User: How can a nanobody grip a surface that sets greasy, aromatic side chains beside charged and polar ones? The target is a BrnT family toxin from a Terriglobia bacterium.

Target sequence: MNFDWDDANRKHVARHAIGQEEAEDALLIEPSEFELQDHDREDRGLCFGRSRRGRLLTVFYTVRRGKTRVVTAYDMTKEQQLLYFEGQ

Starting nanobody: QVQLQESGGGLVQAGGSLRLSCAASGRTFSAFAMGWFRQAPGKEREFVAAVSGPDGRTYNADSVKGRFTISRDNAKNTVSLQMNSLKPEDTAVYYCAAGFEVYEDSSEYDYWGQGTQVTVSS

Backbone model:
């Protein structure tokens, strides 16, 4: 998976105290993915996943030109954790 | 996929109140930020209020601050807009939207309802 990082999205996820590697891990390590459809947008997704250290994350991302861009990420709520573990 | 349906619009006298509701479908409702936008004839769609997914923090446009209150109920998959002290300038079609985070820019939202008309007479 090829990731598209710049200062904008790196700083955005850092607002939630989430590092670039953690957000990437959530998309790579046992993800539960939900495709989102949009009239005028590239492919977009919602992922529940985990970091290599076990942090449970919700990640919103886009895919364009074969690259995955993390738009935002934050810690799963309890409800989201239930959805994630039910999907495992 | 999320589907959104607004209700609660209508005709109301200036100074009156209305409560809009937006019913959402889908298992992932709690992950989305939810917003209300409005559009009067001949004008661009305008941010009204939003509520964050993860922490439930609310945001209001300056023009409605103190008069409108957004809230969400994740158990019922609904978001509501309580509108008090309505003015003729509040007349518009009101739209519910769902997106990744709270944005004032309507182009950032992924899912939209069909809209509900609010008409405030003087």
């Amino acid at each position: 998976m090829n990731f598209d990082w710049d200062d904008a999205n790196r700083k955005h996820v850092a607002r939630h105290a989430i590092g670039q590697e953690e957000a990437e891990d959530a998309l790579l390590i046992e993800p539960s993915e939900f495709e989102l459809q949009d009239h005028d947008r590239e492919d977009r997704g919602l992922c529940f996943g985990r970091s290599r250290r076990g942090r449970l994350l919700t990640v919103f991302y886009t895919v364009r030109r074969g690259k995955t861009r993390v738009v935002t990420a934050y810690d799963m709520t309890k409800e989201q954790q239930l959805l994630y573990f039910e999907g495992q | 996929q999320v589907q959104l349906q607004e209700s609660g619009g209508g005709l109301v006298q200036a100074g009156g109140s209305l409560r809009l509701s937006c019913a959402a479908s889908g298992r992932t409702f709690s992950a989305f930020a939810m917003g209300w936008f409005r559009q009067a004839p001949g004008k661009e769609r305008e941010f009204v209020a939003a509520v964050s997914g993860p922490d439930g923090r609310t945001y209001n446009a300056d023009s409605v601050k103190g008069r409108f209150t957004i809230s969400r109920d994740n158990a019922k998959n609904t978001v509501s807009l309580q509108m008090n002290s309505l003015k003729p300038e509040d007349t518009a079609v009101y739209y519910c939207a769902a997106g990744f985070e709270v944005y004032e820019d309507s182009s950032e939202y992924d899912y939209w309802g069909q809209g509900t008309q609010v008409t405030v007479s003087s």

Advisor: It must cover exposed nonpolar strand residues while satisfying polar groups on the strands and neighboring helices. All structures and outcomes here are computed predictions, not measurements. Numbering runs sequentially along each chain, without an antibody scheme.

User: Binder Ala31 in CDR1 touches target Leu46 and Phe60, and its backbone hydrogen-bonds to Tyr74. Binder Tyr111 in CDR3 touches target Leu36. Does the Ala31→Met, Tyr111→Ile mutant lose affinity?

Advisor: Yes, a large loss is predicted. No reliable bound arrangement emerges. Methionine may crowd alanine's space, though neither swap is isolated.

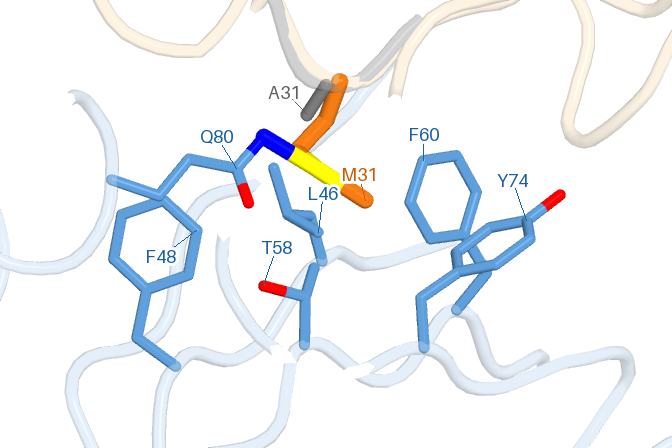
Ala31→Met near target Leu46, Phe60 and Tyr74, with the old side chain gray, the new one orange and target residues blue. These views use one predicted model apiece and draw its polar contacts as dashes; a bond that most other predictions lack is treated as absent in the text.

User: In CDR3, Phe100 contacts target Leu36, Arg44, Phe60 and Val71, while Glu101 hydrogen-bonds to His12 and Thr72. How do Phe100→Tyr and Glu101→Trp alter the interaction?

Advisor: The predicted interaction is diminished. Tyr100 loses target Leu36, and Trp101 lies against Arg15 and His16 without the former hydrogen bonds. The larger pair may fit poorly.

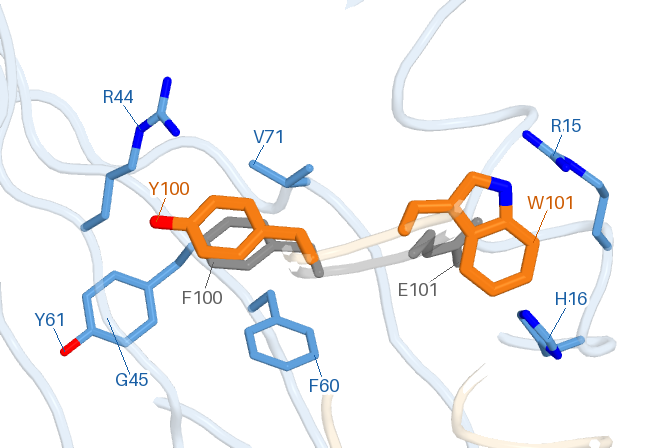
Phe100→Tyr and Glu101→Trp with target Arg15, His16, Arg44, Phe60 and Val71.

User: Take that same Phe100, and Tyr111 on target Leu36. Do Phe100→Pro and Tyr111→Ile weaken or strengthen binding?

Advisor: They strengthen predicted binding, and this becomes the current lead. Pro100 keeps target Phe60 and Val71, Ile111 only grazes Leu36, and binder Phe32 gains Leu46. Proline may stiffen the loop, although the credit is shared. Ile111 being acceptable here points to Met31 as the earlier problem.

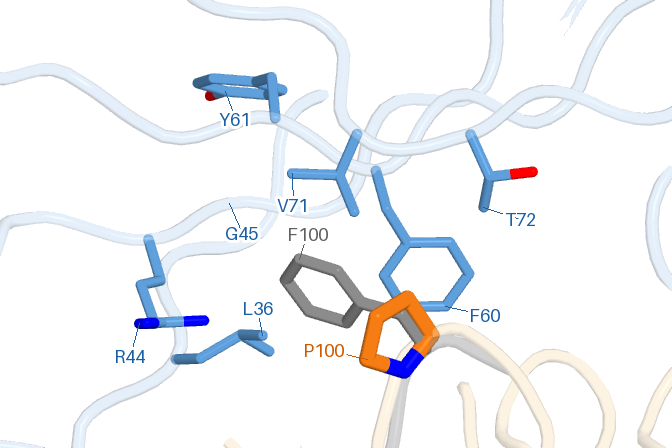
Phe100→Pro with target Leu36, Arg44, Phe60 and Val71.

User: Thr28 in CDR1 rests on target Phe34, Leu46 and Phe48. With Thr28→Leu, would the complex be more or less stable?

Advisor: About equally stable in the model, so threonine stays. Leu28 keeps both target phenylalanines, but it and binder Phe32 lose Leu46, perhaps offsetting the added nonpolar surface.

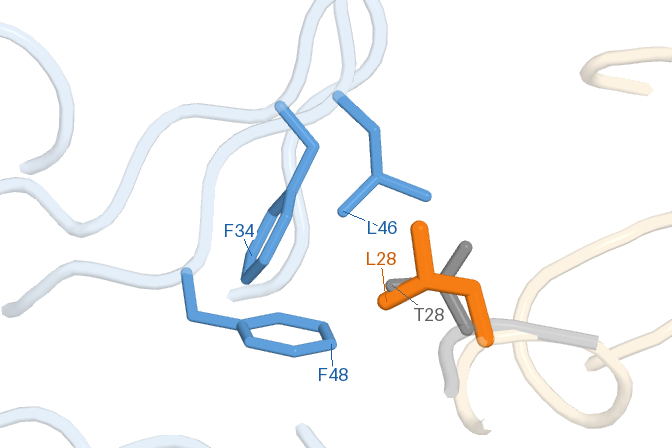
Thr28→Leu with target Phe34, Leu46 and Phe48.

User: Glu101 still hydrogen-bonds to target His12 and Thr72. Does Glu101→Pro retain, exceed or fall short of the current lead's binding?

Advisor: It is predicted to retain it, and is not carried forward. Pro101 meets target Phe60, Thr72 and Tyr74, while binder Val102 takes up His12 and Thr72. New packing apparently compensates for the lost hydrogen bonds.

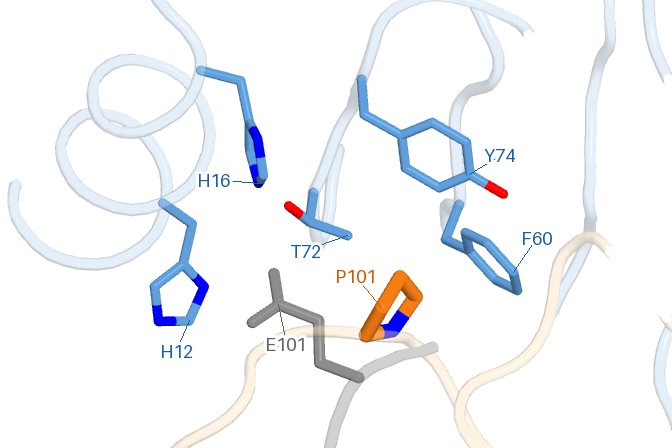
Glu101→Pro with target His12, Phe60, Thr72 and Tyr74.

User: Ala31 sits on target Leu46 and Phe60, and Glu101 has those same hydrogen bonds. How does Ala31→Leu with Glu101→Asn stack up?

Advisor: Far behind the current lead in predicted binding. The model finds no convincing placement. Since proline can replace Glu101, crowding at binder position 31 is the likelier cause, though asparagine may contribute.

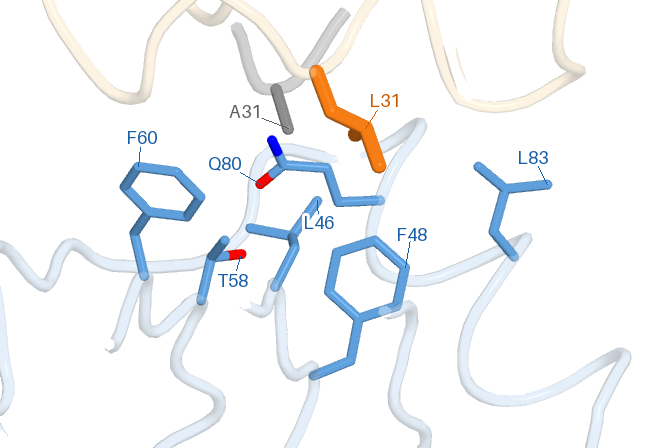
Ala31→Leu with target Leu46, Phe48 and Phe60.

User: Phe32 in CDR1 spans target Leu36, Leu46 and Phe60. Does Phe32→Ala lose affinity?

Advisor: Yes, predicted affinity drops sharply, and the binder has no dependable position. A methyl group probably cannot cover the nonpolar patch beneath the ring.

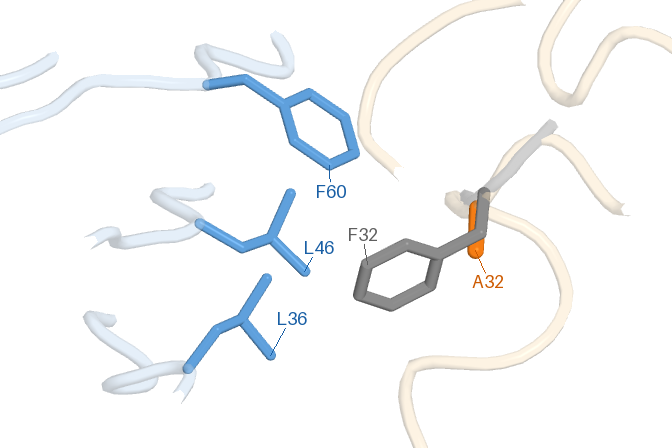
Phe32→Ala with target Leu36, Leu46 and Phe60.

User: Ser30 in CDR1 brushes target Glu79 and Gln80, and Pro54 in CDR2 leans on target Tyr74. What do Ser30→Val and Pro54→Ala do to the interaction?

Advisor: They enhance it in the prediction, and both enter the current lead. Val30 packs against target Gln80 and hydrogen-bonds to it through the backbone, while Ala54 keeps Tyr74. Binder Ala31 now touches Gln80, Gly53 forms a backbone hydrogen bond to it, and binder Asn74 hydrogen-bonds to Glu79. Together, the swaps seem to settle the loops against this helix.

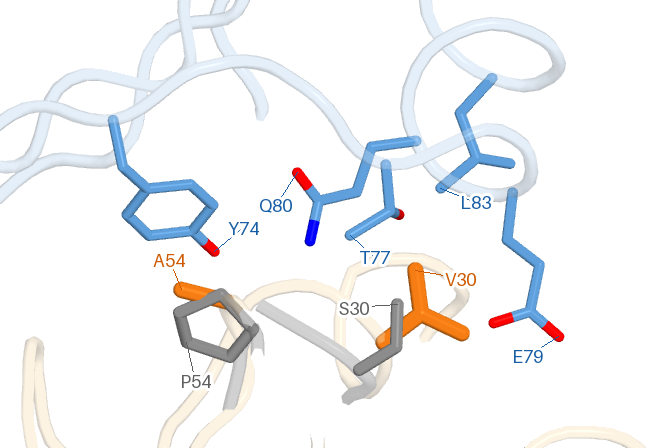
Ser30→Val and Pro54→Ala with target Tyr74, Glu79 and Gln80.

User: Phe32 now touches just target Phe60. Does Phe32→Val weaken or strengthen binding?

Advisor: It weakens predicted binding. Val32 still reaches target Phe60, so the contacts alone don't explain it. Valine probably fills the space less fully than a ring.

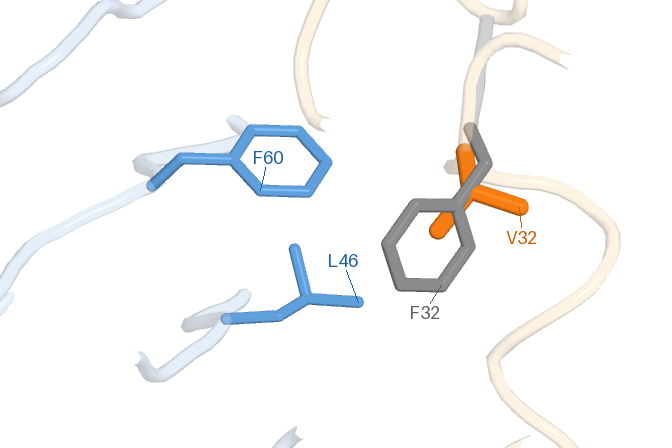
Phe32→Val with target Leu46 and Phe60.

User: Ala31 now contacts target Leu46, Phe48 and Gln80, with a backbone hydrogen bond to Tyr74. Binder Tyr103 in CDR3 skims His12. Would Ala31→Ile with Tyr103→Asn make the complex more or less stable?

Advisor: Much less stable, as modelled. Ile31 keeps those contacts and adds target Phe60, but Asn103 has no lasting partner. Binder Gly53 loses its bond to Gln80, and Pro100 loses Val71. Extra bulk at 31 may push the other loops away, though the swaps are not separated.

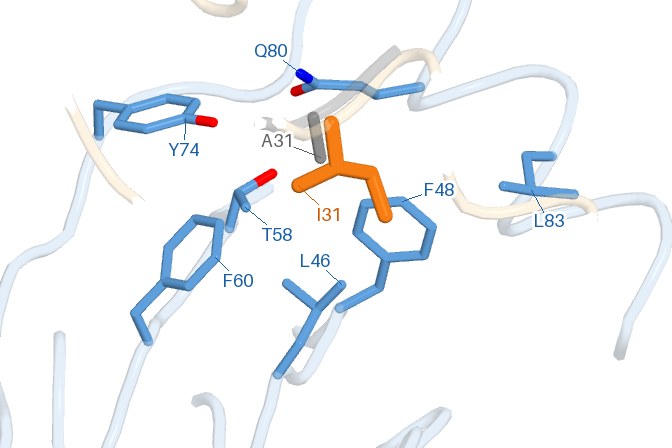
Ala31→Ile with target Leu46, Phe48, Phe60, Tyr74 and Gln80.

User: Asp110 in CDR3 forms a salt bridge with target Arg44. Does Asp110→Tyr retain, exceed or fall short of the current lead's binding?

Advisor: It exceeds it in the prediction, so Tyr110 is kept. The ring lies against both target Arg44 and Leu36. An exposed salt bridge often contributes little in water, and broader packing plausibly outweighs it.

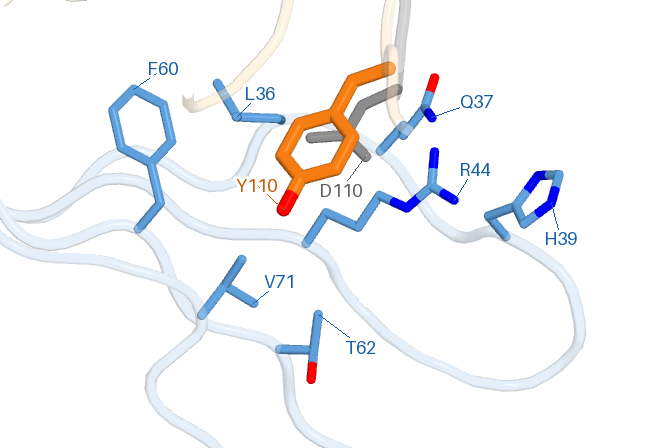
Asp110→Tyr with target Leu36, Gln37 and Arg44.

User: Tyr110 has those two partners, and Gly53 in CDR2 bonds to target Gln80 through its backbone. How does Gly53→Asp with Tyr110→Ser stack up?

Advisor: Roughly level in predicted binding, leaving the current lead unchanged. Asp53 hydrogen-bonds to target Tyr74 and Gln80, while Ser110 keeps only Arg44. Binder Arg27 loses a salt bridge to Glu86, Ala54 loses Tyr74, and Pro100 loses Val71. Gains and losses may cancel.

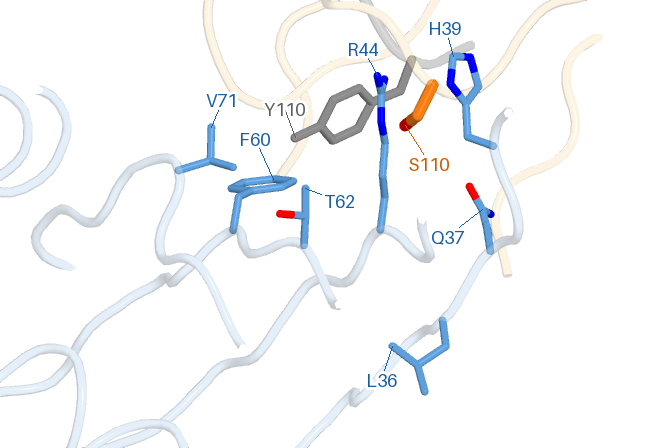
Tyr110→Ser with target Leu36 and Arg44.

User: Thr28 currently touches target Phe34 and Leu46, and Phe32 touches Leu36 and Phe60. Does Thr28→Leu with Phe32→Tyr lose affinity?

Advisor: No, it gains predicted affinity and becomes the current lead. Both positions keep their partners, and binder Val30 stops packing against Gln80, so the contacts offer no clear explanation. Leu28 alone was neutral in an earlier design, which hints at Tyr32 or the combination.

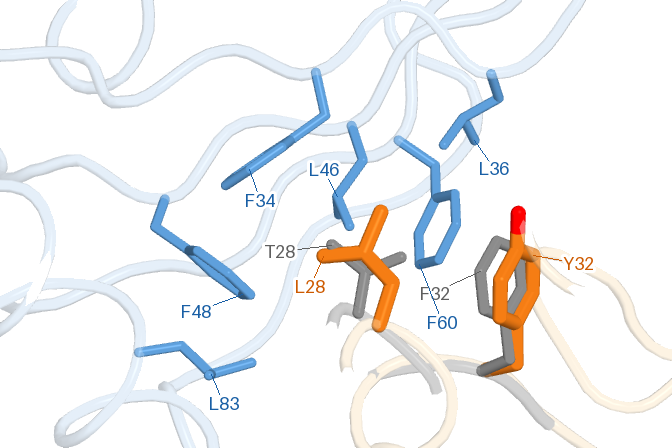
Thr28→Leu and Phe32→Tyr with target Phe34, Leu36, Leu46 and Phe60.

User: Tyr32 covers target Leu36 and Phe60. Tyr110 contacts Leu36 and Arg44, and its backbone hydrogen-bonds to Gln37. How do Tyr32→Arg and Tyr110→Arg alter the interaction?

Advisor: The predicted interaction is greatly diminished. Arg32 trades its partners for target Leu46 and a salt bridge with Glu35, while Arg110 sits beside the similarly charged Arg44. New bonds from binder Val2 and Arg27 evidently fail to compensate for the lost aromatic packing and probable repulsion.

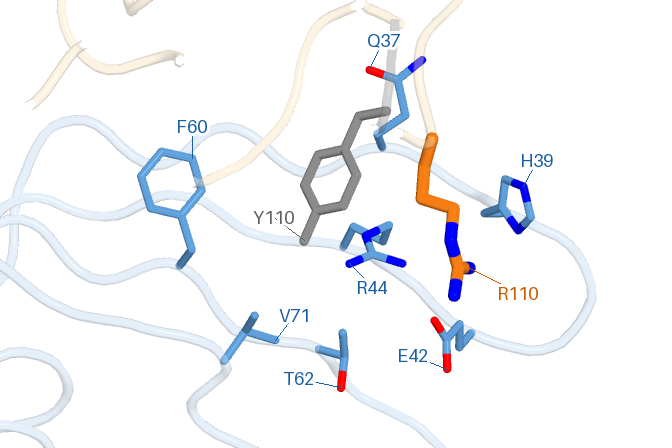
Tyr110→Arg with target Gln37, Glu42 and Arg44.

User: Binder Tyr109 just brushes target Arg44, next to Tyr110 on Leu36, Gln37 and Arg44. Do Tyr109→Asp and Tyr110→Arg weaken or strengthen binding?

Advisor: They greatly weaken predicted binding. Asp109 lands near target Glu42, another acid, and Arg110 hardly reaches Arg44. CDR1 gains contacts with Glu33, but Leu28 loses Phe34, Val30 loses Glu79, and Tyr32 loses Leu36. Mismatched charges may be displacing the binder.

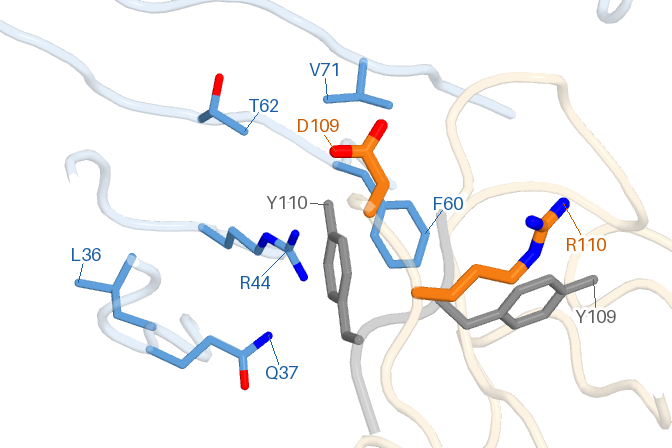
Tyr110→Arg and Tyr109→Asp with target Leu36, Gln37 and Arg44.

User: Ala54 rests on target Tyr74, and Glu101 now hydrogen-bonds to His16 and Thr72. Would Ala54→Pro with Glu101→Gly make the complex more or less stable?

Advisor: Far less stable, according to the model. Pro54 keeps target Tyr74, but Gly101 has no consistent contact, and binder Ala31 and Gly53 both lose Gln80. Restoring proline may undo the fit against the helix, while glycine, unlike proline at 101, supplies no replacement packing.

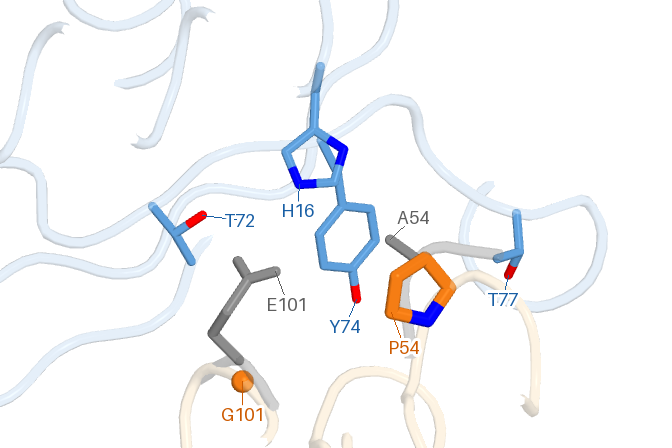
Ala54→Pro and Glu101→Gly with target His16, Thr72 and Tyr74.

User: Tyr32 lies on target Leu36 and Phe60, and Ala54 on Tyr74. Does Tyr32→Arg with Ala54→Gly retain, exceed or fall short of the current lead's binding?

Advisor: It is predicted to fall far short, with no trustworthy bound structure. A charge probably suits the nonpolar patch poorly, and glycine may loosen CDR2, but their shares are unknown.

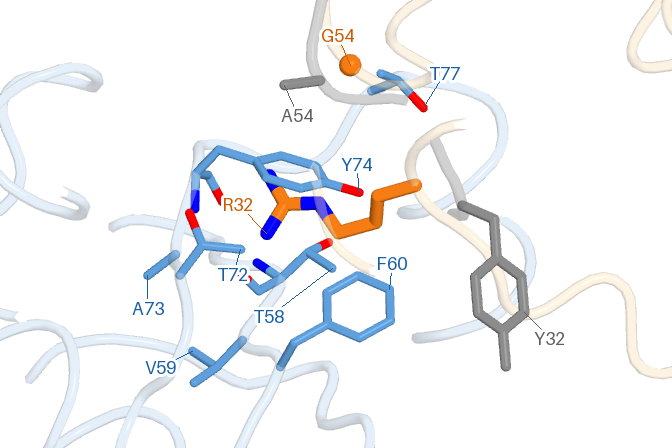
Tyr32→Arg and Ala54→Gly laid onto the earlier design's pose, with target Phe60, Thr72 and Tyr74.

User: Which design comes out best overall?

Advisor: The one carrying Thr28→Leu, Ser30→Val, Phe32→Tyr, Pro54→Ala, Phe100→Pro, Asp110→Tyr and Tyr111→Ile. Its predicted binding is far better than the starting nanobody's, and its interface is modelled with confidence.

Final sequence: QVQLQESGGGLVQAGGSLRLSCAASGRLFVAYAMGWFRQAPGKEREFVAAVSGADGRTYNADSVKGRFTISRDNAKNTVSLQMNSLKPEDTAVYYCAAGPEVYEDSSEYYIWGQGTQVTVSS

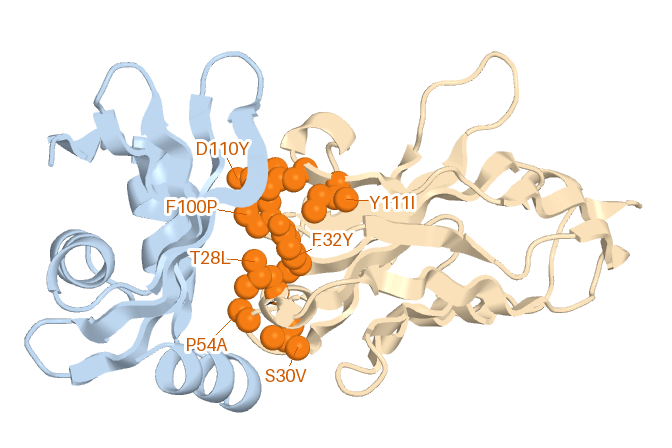
The final complex, with the target pale blue, the binder pale orange and side chains that differ from the start as orange spheres.

User: What does this target want from a binder?

Advisor: The predictions favor nonpolar cover for the target's strands. Binder position 32 wants an aromatic ring over target Leu36 and Phe60. Position 31 appears to need a small residue such as alanine against Leu46 and Phe48, with its backbone bonded to Tyr74. Leucine or threonine at 28 covers Phe34, and proline at 100 suffices for Phe60 and Val71. Tyrosine at 110 beats aspartate beside Arg44, although serine holds level when paired with Asp53.

Around that core, they favor binder Val30 and Ala54 together, with backbone hydrogen bonds from positions 30 and 53 to target Gln80. Position 101 can offer glutamate's hydrogen bonds or proline's packing near Thr72.

They disfavor shrinking position 32, enlarging 31, placing arginine at 32 or 110, and setting an acid beside target Glu42. Only the first of these warnings rests on single swaps; the others are inferred from pairs.